Picture the surface first: two stretches of helix on the target lie side by side, with a strand and loop at one edge. Between the helices runs a small greasy patch, ringed by acidic residues on one side and a basic residue on the other. The target was an efflux RND transporter permease subunit from bacteria, a family of membrane pumps, and the sequence used may be one domain of it.

Target sequence: VRASQDVPLDVFPEFAPPMVEVQTEAPGLSTEEVEALVTTPLEVAVNGTPGLSTLRSKSVLGLSSVQLIFREGTDVVRARQLVQERIAIAAPRL

The binder was a 90-residue helical miniprotein.

Starting design: LSKEALREYVVIARFYMLLSAAPGKSLEEAKRIADERYGPGVFDRYLRKYERVAERYGISLEELIELVDSVEEFFEFMREFLKKLIKKEQ

Folding the sequences together gives this model.
Amino acid sequence: VRASQDVPLDVFPEFAPPMVEVQTEAPGLSTEEVEALVTTPLEVAVNGTPGLSTLRSKSVLGLSSVQLIFREGTDVVRARQLVQERIAIAAPRL
Amino acid sequence: LSKEALREYVVIARFYMLLSAAPGKSLEEAKRIADERYGPGVFDRYLRKYERVAERYGISLEELIELVDSVEEFFEFMREFLKKLIKKEQ
């Protein structure tokens, strides 16, 4: 699932910290290849995003998922923009 | 690439992330932050893993520390490392 534009965080504030998820398809790559060549470069690229609280990831056959959870009060729209900018740094390696 | 080479790539990248969390290229600060966020012993565990990889391929801890201020330079460093891995496994 790609980062959702319609998540209504303002409607459910008490249990929904700001989150951005980056999913990348990598057909033909093993789990180890996805982790090394897709997931880890993405993690490095987004690791310094302002307001980031937790960085989690999952690499499986042909798919990378990187989840960025932000501190309360972080503007989700801005966080998504900053994440997209940082991913652009990693994209030439993918 | 072998599974071993892919793991070594991941070790370098993950340790870089731990180093880059601290201001001023301070190993003490990086360790404190990593242990606070991920639990005691996490920084030292990755440092040991990195040291084995670094010795095997002739890279230094100081080289990696110098890259914490520029992710773009880190990616260039890793691109060159990947080329060496591919060449060596041919």
């Amino acid at each position: 699932v790609r980062a959702s534009q319609d998540v209504p965080l303002d409607v459910f504030p008490e249990f929904a910290p700001p989150m951005v998820e980056v999913q990348t398809e990598a057909p033909g790559l093993s789990t180890e290849e996805v982790e090394a060549l897709v997931t880890t470069p993405l993690e490095v690229a987004v690791n310094g995003t302002p307001g980031l609280s937790t960085l989690r990831s999952k690499s499986v056959l042909g798919l990378s998922s990187v989840q960025l959870i932000f501190r309360e009060g972080t503007d989700v729209v801005r966080a998504r923009q900053l994440v997209q900018e940082r991913i652009a740094i990693a994209a030439p390696r993918l | 690439l072998s599974k071993e080479a892919l793991r070594e790539y991941v070790v370098i990248a993950r340790f870089y992330m731990l180093l880059s969390a601290a201001p001023g290229k301070s190993l003490e600060e990086a360790k404190r932050i990593a242990d606070e966020r991920y639990g005691p012993g996490v920084f030292d565990r990755y440092l040991r893993k990195y040291e084995r990889v670094a010795e095997r391929y002739g890279i230094s801890l100081e080289e990696l520390i110098e890259l914490v201020d520029s992710v773009e330079e880190f990616f260039e460093f890793m691109r060159e490392f990947l080329k060496k891995l591919i060449k060596k496994e041919q």

Everything that follows, structures and rankings alike, was computed; nobody has measured whether any of these proteins bind.

Two binder helices did most of the work. On the first, K3 paired with the target's E32, L6 and V10 lay against the helix around A36, and R14 formed salt bridges with E35 and E43. Further along, Y16 and M17 met V44, and S20 hydrogen-bonded to N47. On the fifth, F74 touched V44, while F75 covered P41, V44, A45, A90 and R93. That was the first working design.

## M17K with E76Q

This candidate changed M17 on the first helix and E76 on the fifth to lysine and glutamine. It ranked level with the working design, by the model, and was not carried forward. M17 had rested on the target's E43, V44 and N47. K17 gave up V44 but gained a salt bridge with E43, and its backbone hydrogen-bonded to N47. Position 76 had no steady contact before or after. Perhaps the new charge pairing roughly paid for the lost greasy contact.

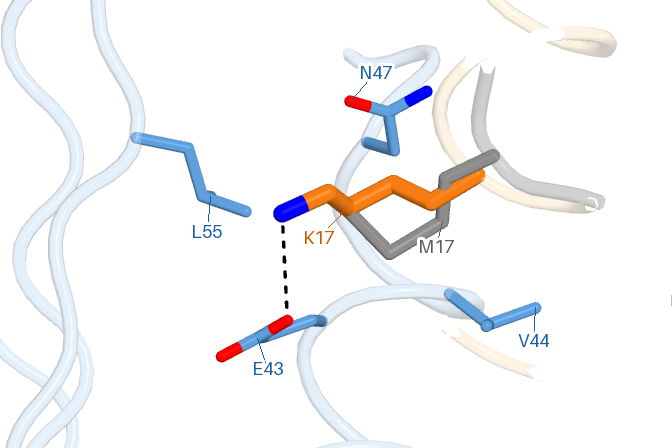
M17K beside the target's E43, V44, N47 and L55, with the old side chain gray, the new one orange and the target blue. Here and below, any dashes link polar atoms that lie close in one sampled model; the text goes by what most predictions agree on, which may be fewer bonds.

## V71L

The next candidate changed V71, on the fifth helix, to leucine. It scored above the working design, by the model, and replaced it. V71 had only grazed the target's V44; L71 reached V44, A45 and I89. The simplest inference is that a longer nonpolar side chain filled more of a nonpolar patch. That seemed to outweigh two losses on the first helix: V10's contact with E35 and S20's hydrogen bond to N47.

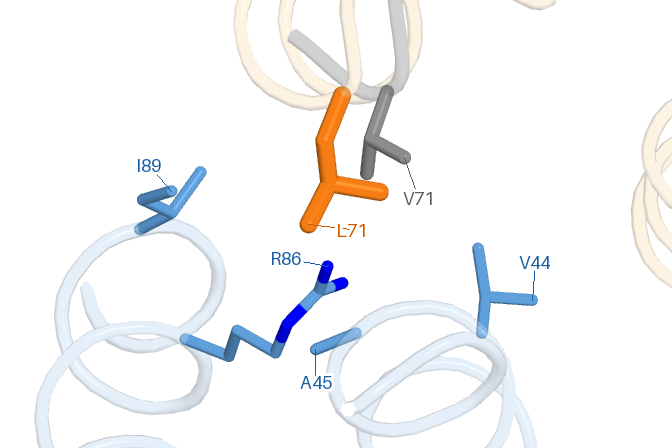
V71L beside the target's V44, A45, R86 and I89.

## F74W

Here F74, the neighbor of F75 on the fifth helix, became tryptophan. The candidate was less likely to bind, by the model, so the working design stayed. W74 still met the target's V44, as F74 had, but F75 lost its own contact with V44. The bulkier ring may have disturbed its neighbor.

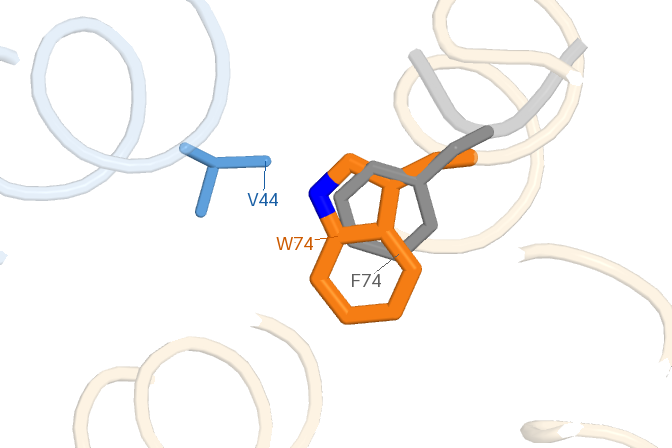
F74W beside the target's V44.

## L6V

This change shortened L6, near the start of the first helix, to valine. The candidate ranked far lower, by the model, and was dropped. L6 had touched the target's E32, E33, A36 and L37; V6 kept only E32 and A36. Both side chains are nonpolar, so the likely problem was lost reach.

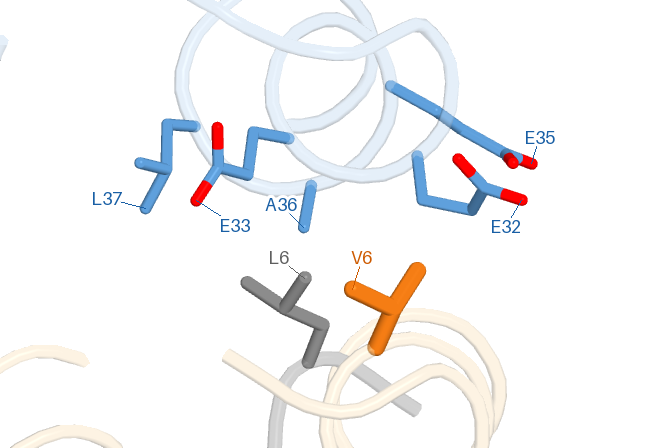
L6V beside the target's E32, E33, E35, A36 and L37.

## R14A

R14, midway along the first helix, was changed to alanine. The result scored below the working design, by the model, which remained in place. R14 had bridged two target acids, E35 and E43, and A14 made no steady contact at all. Losing a positive charge that faced two negative ones is a plausible reason.

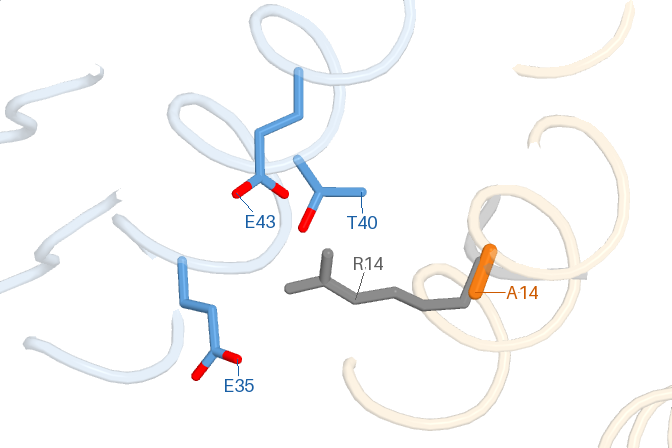
R14A beside the target's E35, T40 and E43.

## F74I with F75L

Two neighbors on the fifth helix changed together, both from aromatic to branched nonpolar side chains. The candidate was less likely to bind, by the model, and was not kept. I74 held on to the target's V44, but L75 kept only I89, A90 and R93, losing P41, V44 and A45. L71 also moved off V44 and onto R86, while S20 regained its hydrogen bond to N47. The shrunken coverage at 75 is the clearest loss, though the pair can't be separated here.

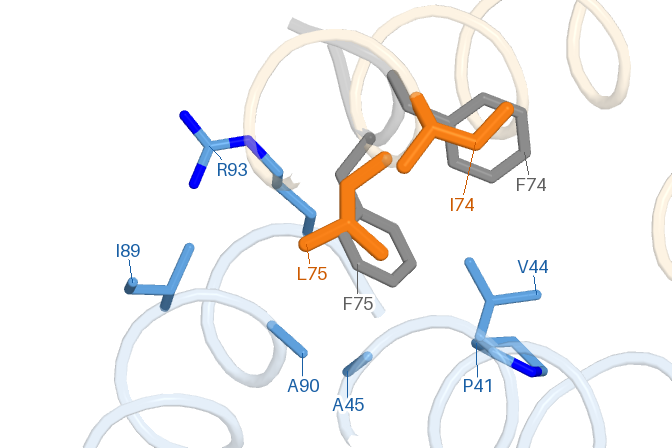
F74I and F75L beside the target's P41, V44, A45, I89, A90 and R93.

## Y16M with M17H

On the first helix, Y16 became methionine and M17 became histidine. By the model this candidate ranked far lower, and the working design stood. Y16 had touched the target's V44, and M16 touched nothing steadily. H17 kept E43 and N47, adding a backbone hydrogen bond to N47, but lost V44. F75 lost V44 too, though S20 regained its bond to N47. The shared theme was a poorly covered V44; which change did the harm is unknown.

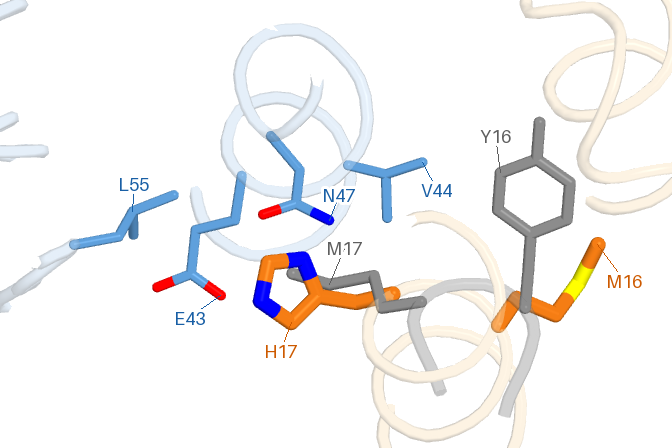
Y16M and M17H beside the target's E43, V44, N47 and L55.

## F75I

Now F75 changed alone, to isoleucine. The candidate scored far below the working design, by the model, and went no further. F75 had spanned P41, V44, A45, I89, A90 and R93 on the target; I75 met only A90 and R93. A smaller side chain without a ring probably couldn't cover the same patch.

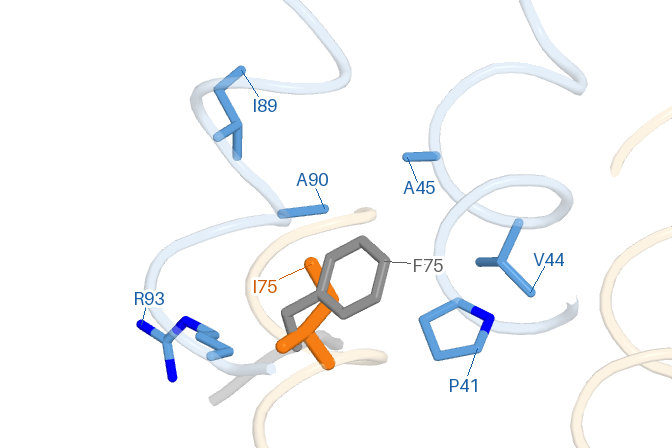
F75I beside the target's P41, V44, A45, I89, A90 and R93.

## V10L with L71Y

One change fell on each main helix: V10 to leucine and L71 to tyrosine. This candidate was far less likely to bind, by the model, and was set aside. Before, V10 had met the target's A36, and L71 had met V44, A45 and I89. Afterward the predicted placement was too uncertain to read any contacts, so neither change can be blamed or explained.

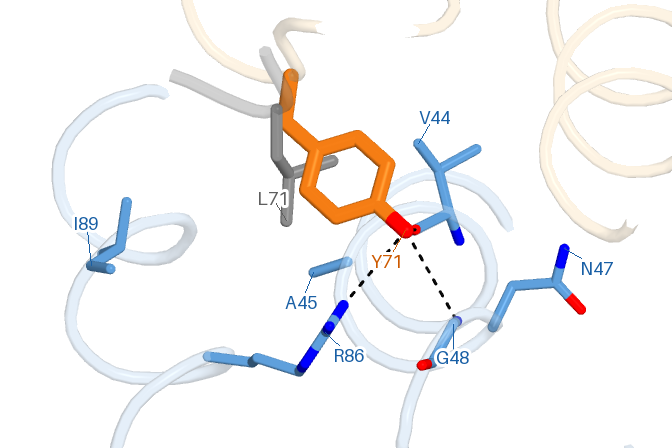
L71Y beside the target's V44, A45, N47, G48, R86 and I89.

## M17F with F75I

F75I came back, this time with M17 changed to phenylalanine. The pair ranked lower, by the model, and the working design held. F17 touched the target's E43, N47 and L55, with a backbone hydrogen bond to N47, but missed V44. I75 again kept only A90 and R93. V10 and R14 picked up T40, and V10 also met E35, while L6 lost L37 and L71 lost I89. The drop was smaller than for F75I alone, so F17 may have compensated a little, but that is only a hint.

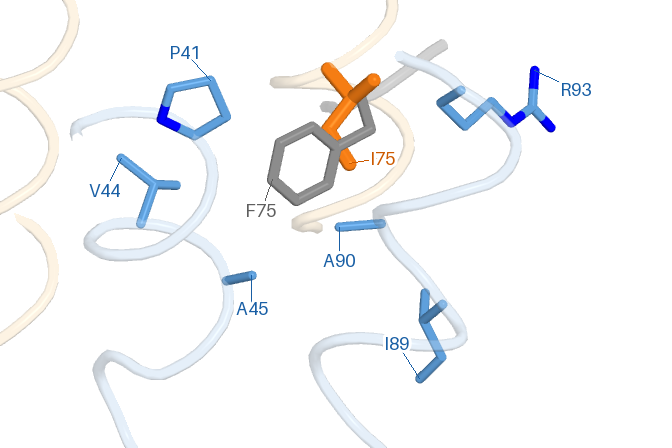
F75I beside the target's P41, V44, A45, I89, A90 and R93.

## L71F

L71 was changed to phenylalanine. The candidate scored below the working design, by the model, and wasn't adopted. F71 kept the target's A45 and I89 but swapped V44 for R86. V10 gained E35 and E72 gained I89, yet these didn't rescue it. Perhaps the larger ring suited this spot less well than leucine.

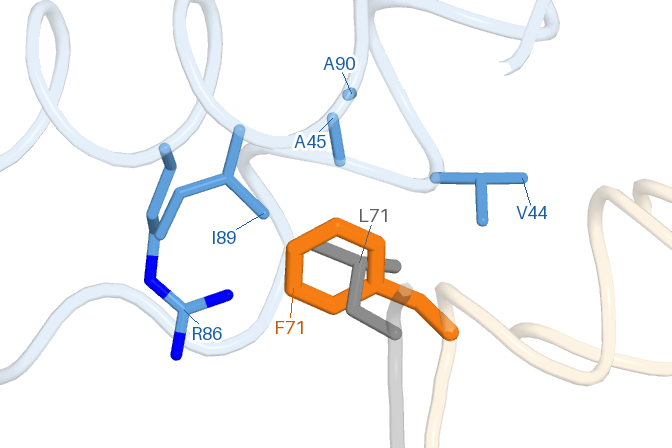
L71F beside the target's V44, A45, R86, I89 and A90.

## A13M

A13, on the first helix, was changed to methionine. This candidate was more likely to bind, by the model, and became the working design. A13 had barely brushed the target's T40 and V44; M13 lay against T40, P41 and V44. Y9 also gained L37. A long nonpolar side chain probably used surface that alanine was too short to cover.

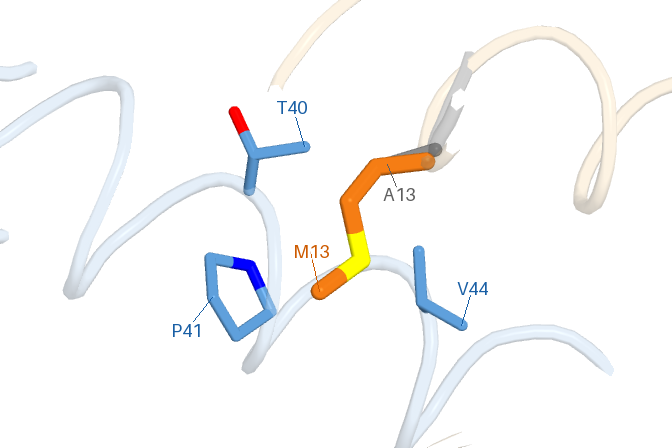
A13M beside the target's T40, P41 and V44.

## E76R

E76, on the fifth helix, was changed to arginine. The ranking was essentially unchanged, by the model, and the working design stayed put. E76 had come only lightly near the target's R93, and R76 had no steady contact. With so little there to begin with, there was little to lose.

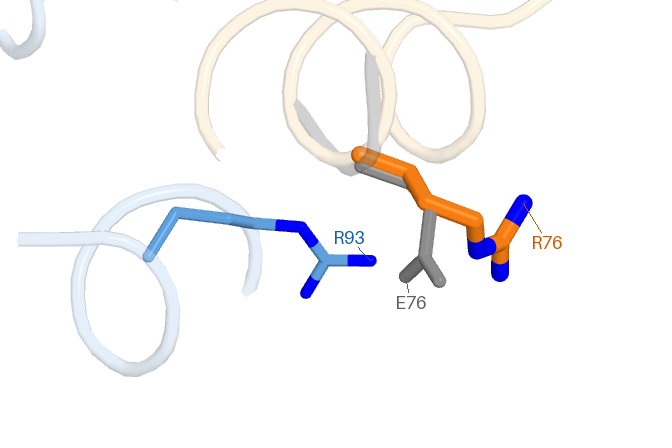
E76R beside the target's R93.

## V68L with F75Y

V68, on the fourth helix, became leucine, and F75 became tyrosine. The candidate ranked higher, by the model, and was carried forward with both changes. Position 68 touched nothing on the target in either version. Y75 kept P41, V44 and A90, let go of A45, met R93, and its side chain hydrogen-bonded to the backbone of P41. Elsewhere K3 regained its salt bridge with E32, V10 gained E35 and T40, and L6 lost L37. Tyrosine's added polar group offers a plausible reason, but V68L may have contributed.

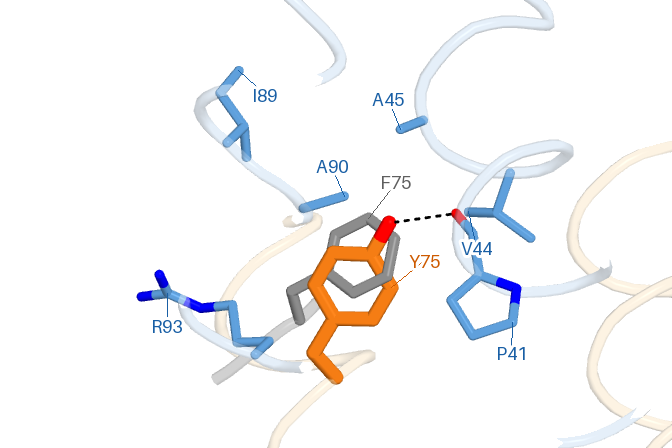
F75Y beside the target's P41, V44, A45, I89, A90 and R93.

## L71E

L71 was changed to glutamate. The result was less likely to bind, by the model, and was not kept. L71 had rested on the target's I89; E71 made only faint contact with V44 and R86, and Y75 lost its packing against P41. A charged group was probably a poor match for a mostly nonpolar spot.

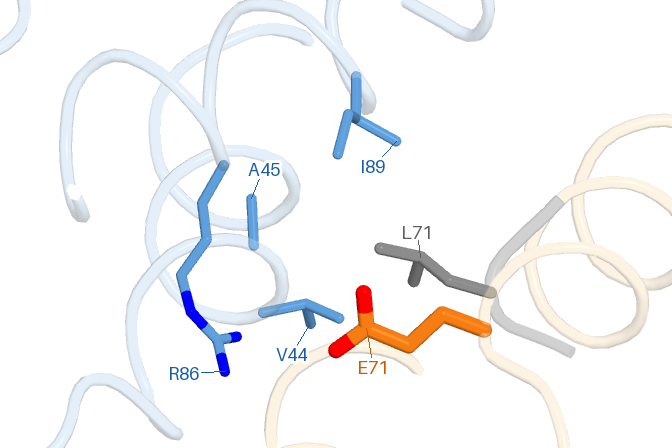
L71E beside the target's V44, A45, R86 and I89.

## Y75L

Y75 was changed to leucine. This candidate scored far below the working design, by the model, which stayed as it was. L75 met I89, A90 and R93, but lost P41, V44 and the hydrogen bond to P41's backbone. L6 regained L37, without making up the difference. Leucine is nonpolar but has neither the ring nor the polar group.

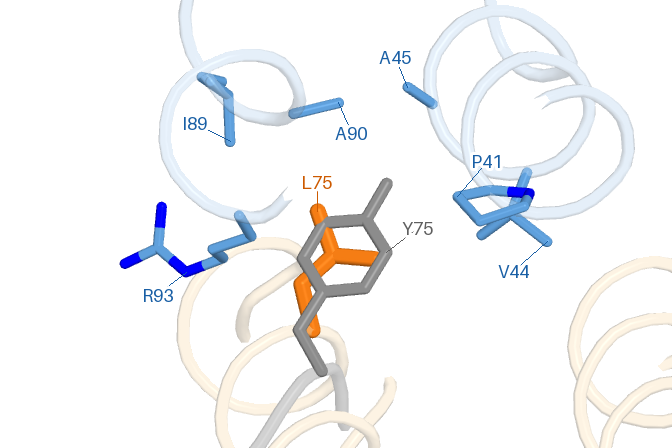
Y75L beside the target's P41, V44, A45, I89, A90 and R93.

## The design that stood at the end

The best overall was the working design carrying V71L, A13M, V68L and F75Y. It ranked far above the start, by the model, with a confidently predicted interface.

Final design: LSKEALREYVVIMRFYMLLSAAPGKSLEEAKRIADERYGPGVFDRYLRKYERVAERYGISLEELIELLDSLEEFYEFMREFLKKLIKKEQ

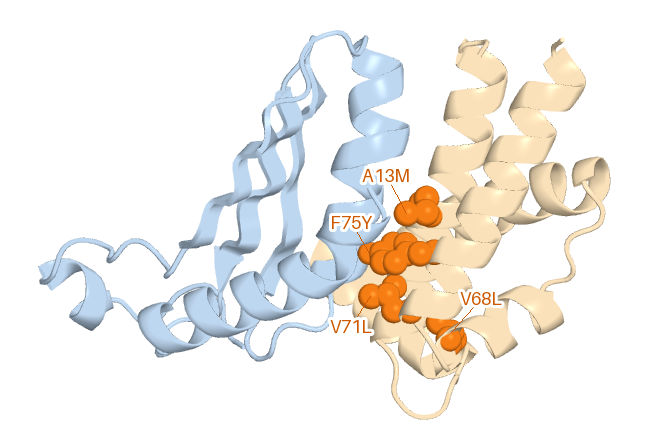
The whole final complex, target pale blue and binder pale orange, with side chains that differ from the start as orange spheres.

## What this target wants from a binder

The predictions favor a broad aromatic side chain at 75, over the target's P41, V44 and A90. Isoleucine and leucine there always came with a lower ranking. Tyrosine looks best, though its edge over phenylalanine was never tested apart from V68L.

At 71, they favor leucine: valine reached too little, and phenylalanine and glutamate each ranked lower alone. At 13, a long nonpolar side chain such as methionine beat alanine. At 6, leucine's reach along the E32 to L37 stretch mattered more than valine could supply. At 74, phenylalanine is the safer choice over tryptophan.

Charge belongs at the acidic rim. Arginine at 14, facing E35 and E43, is worth keeping, since alanine there ranked lower.

Some positions remain open. M17 was only ever changed alongside something else, as were Y16 and V10, so their own preferences are unsettled. Position 76 seems tolerant, and is a poor place to look for gains.

What to avoid, then, is trimming the side chains that cover the greasy patch, placing a charge in its middle, or removing the positive charge that faces the acids.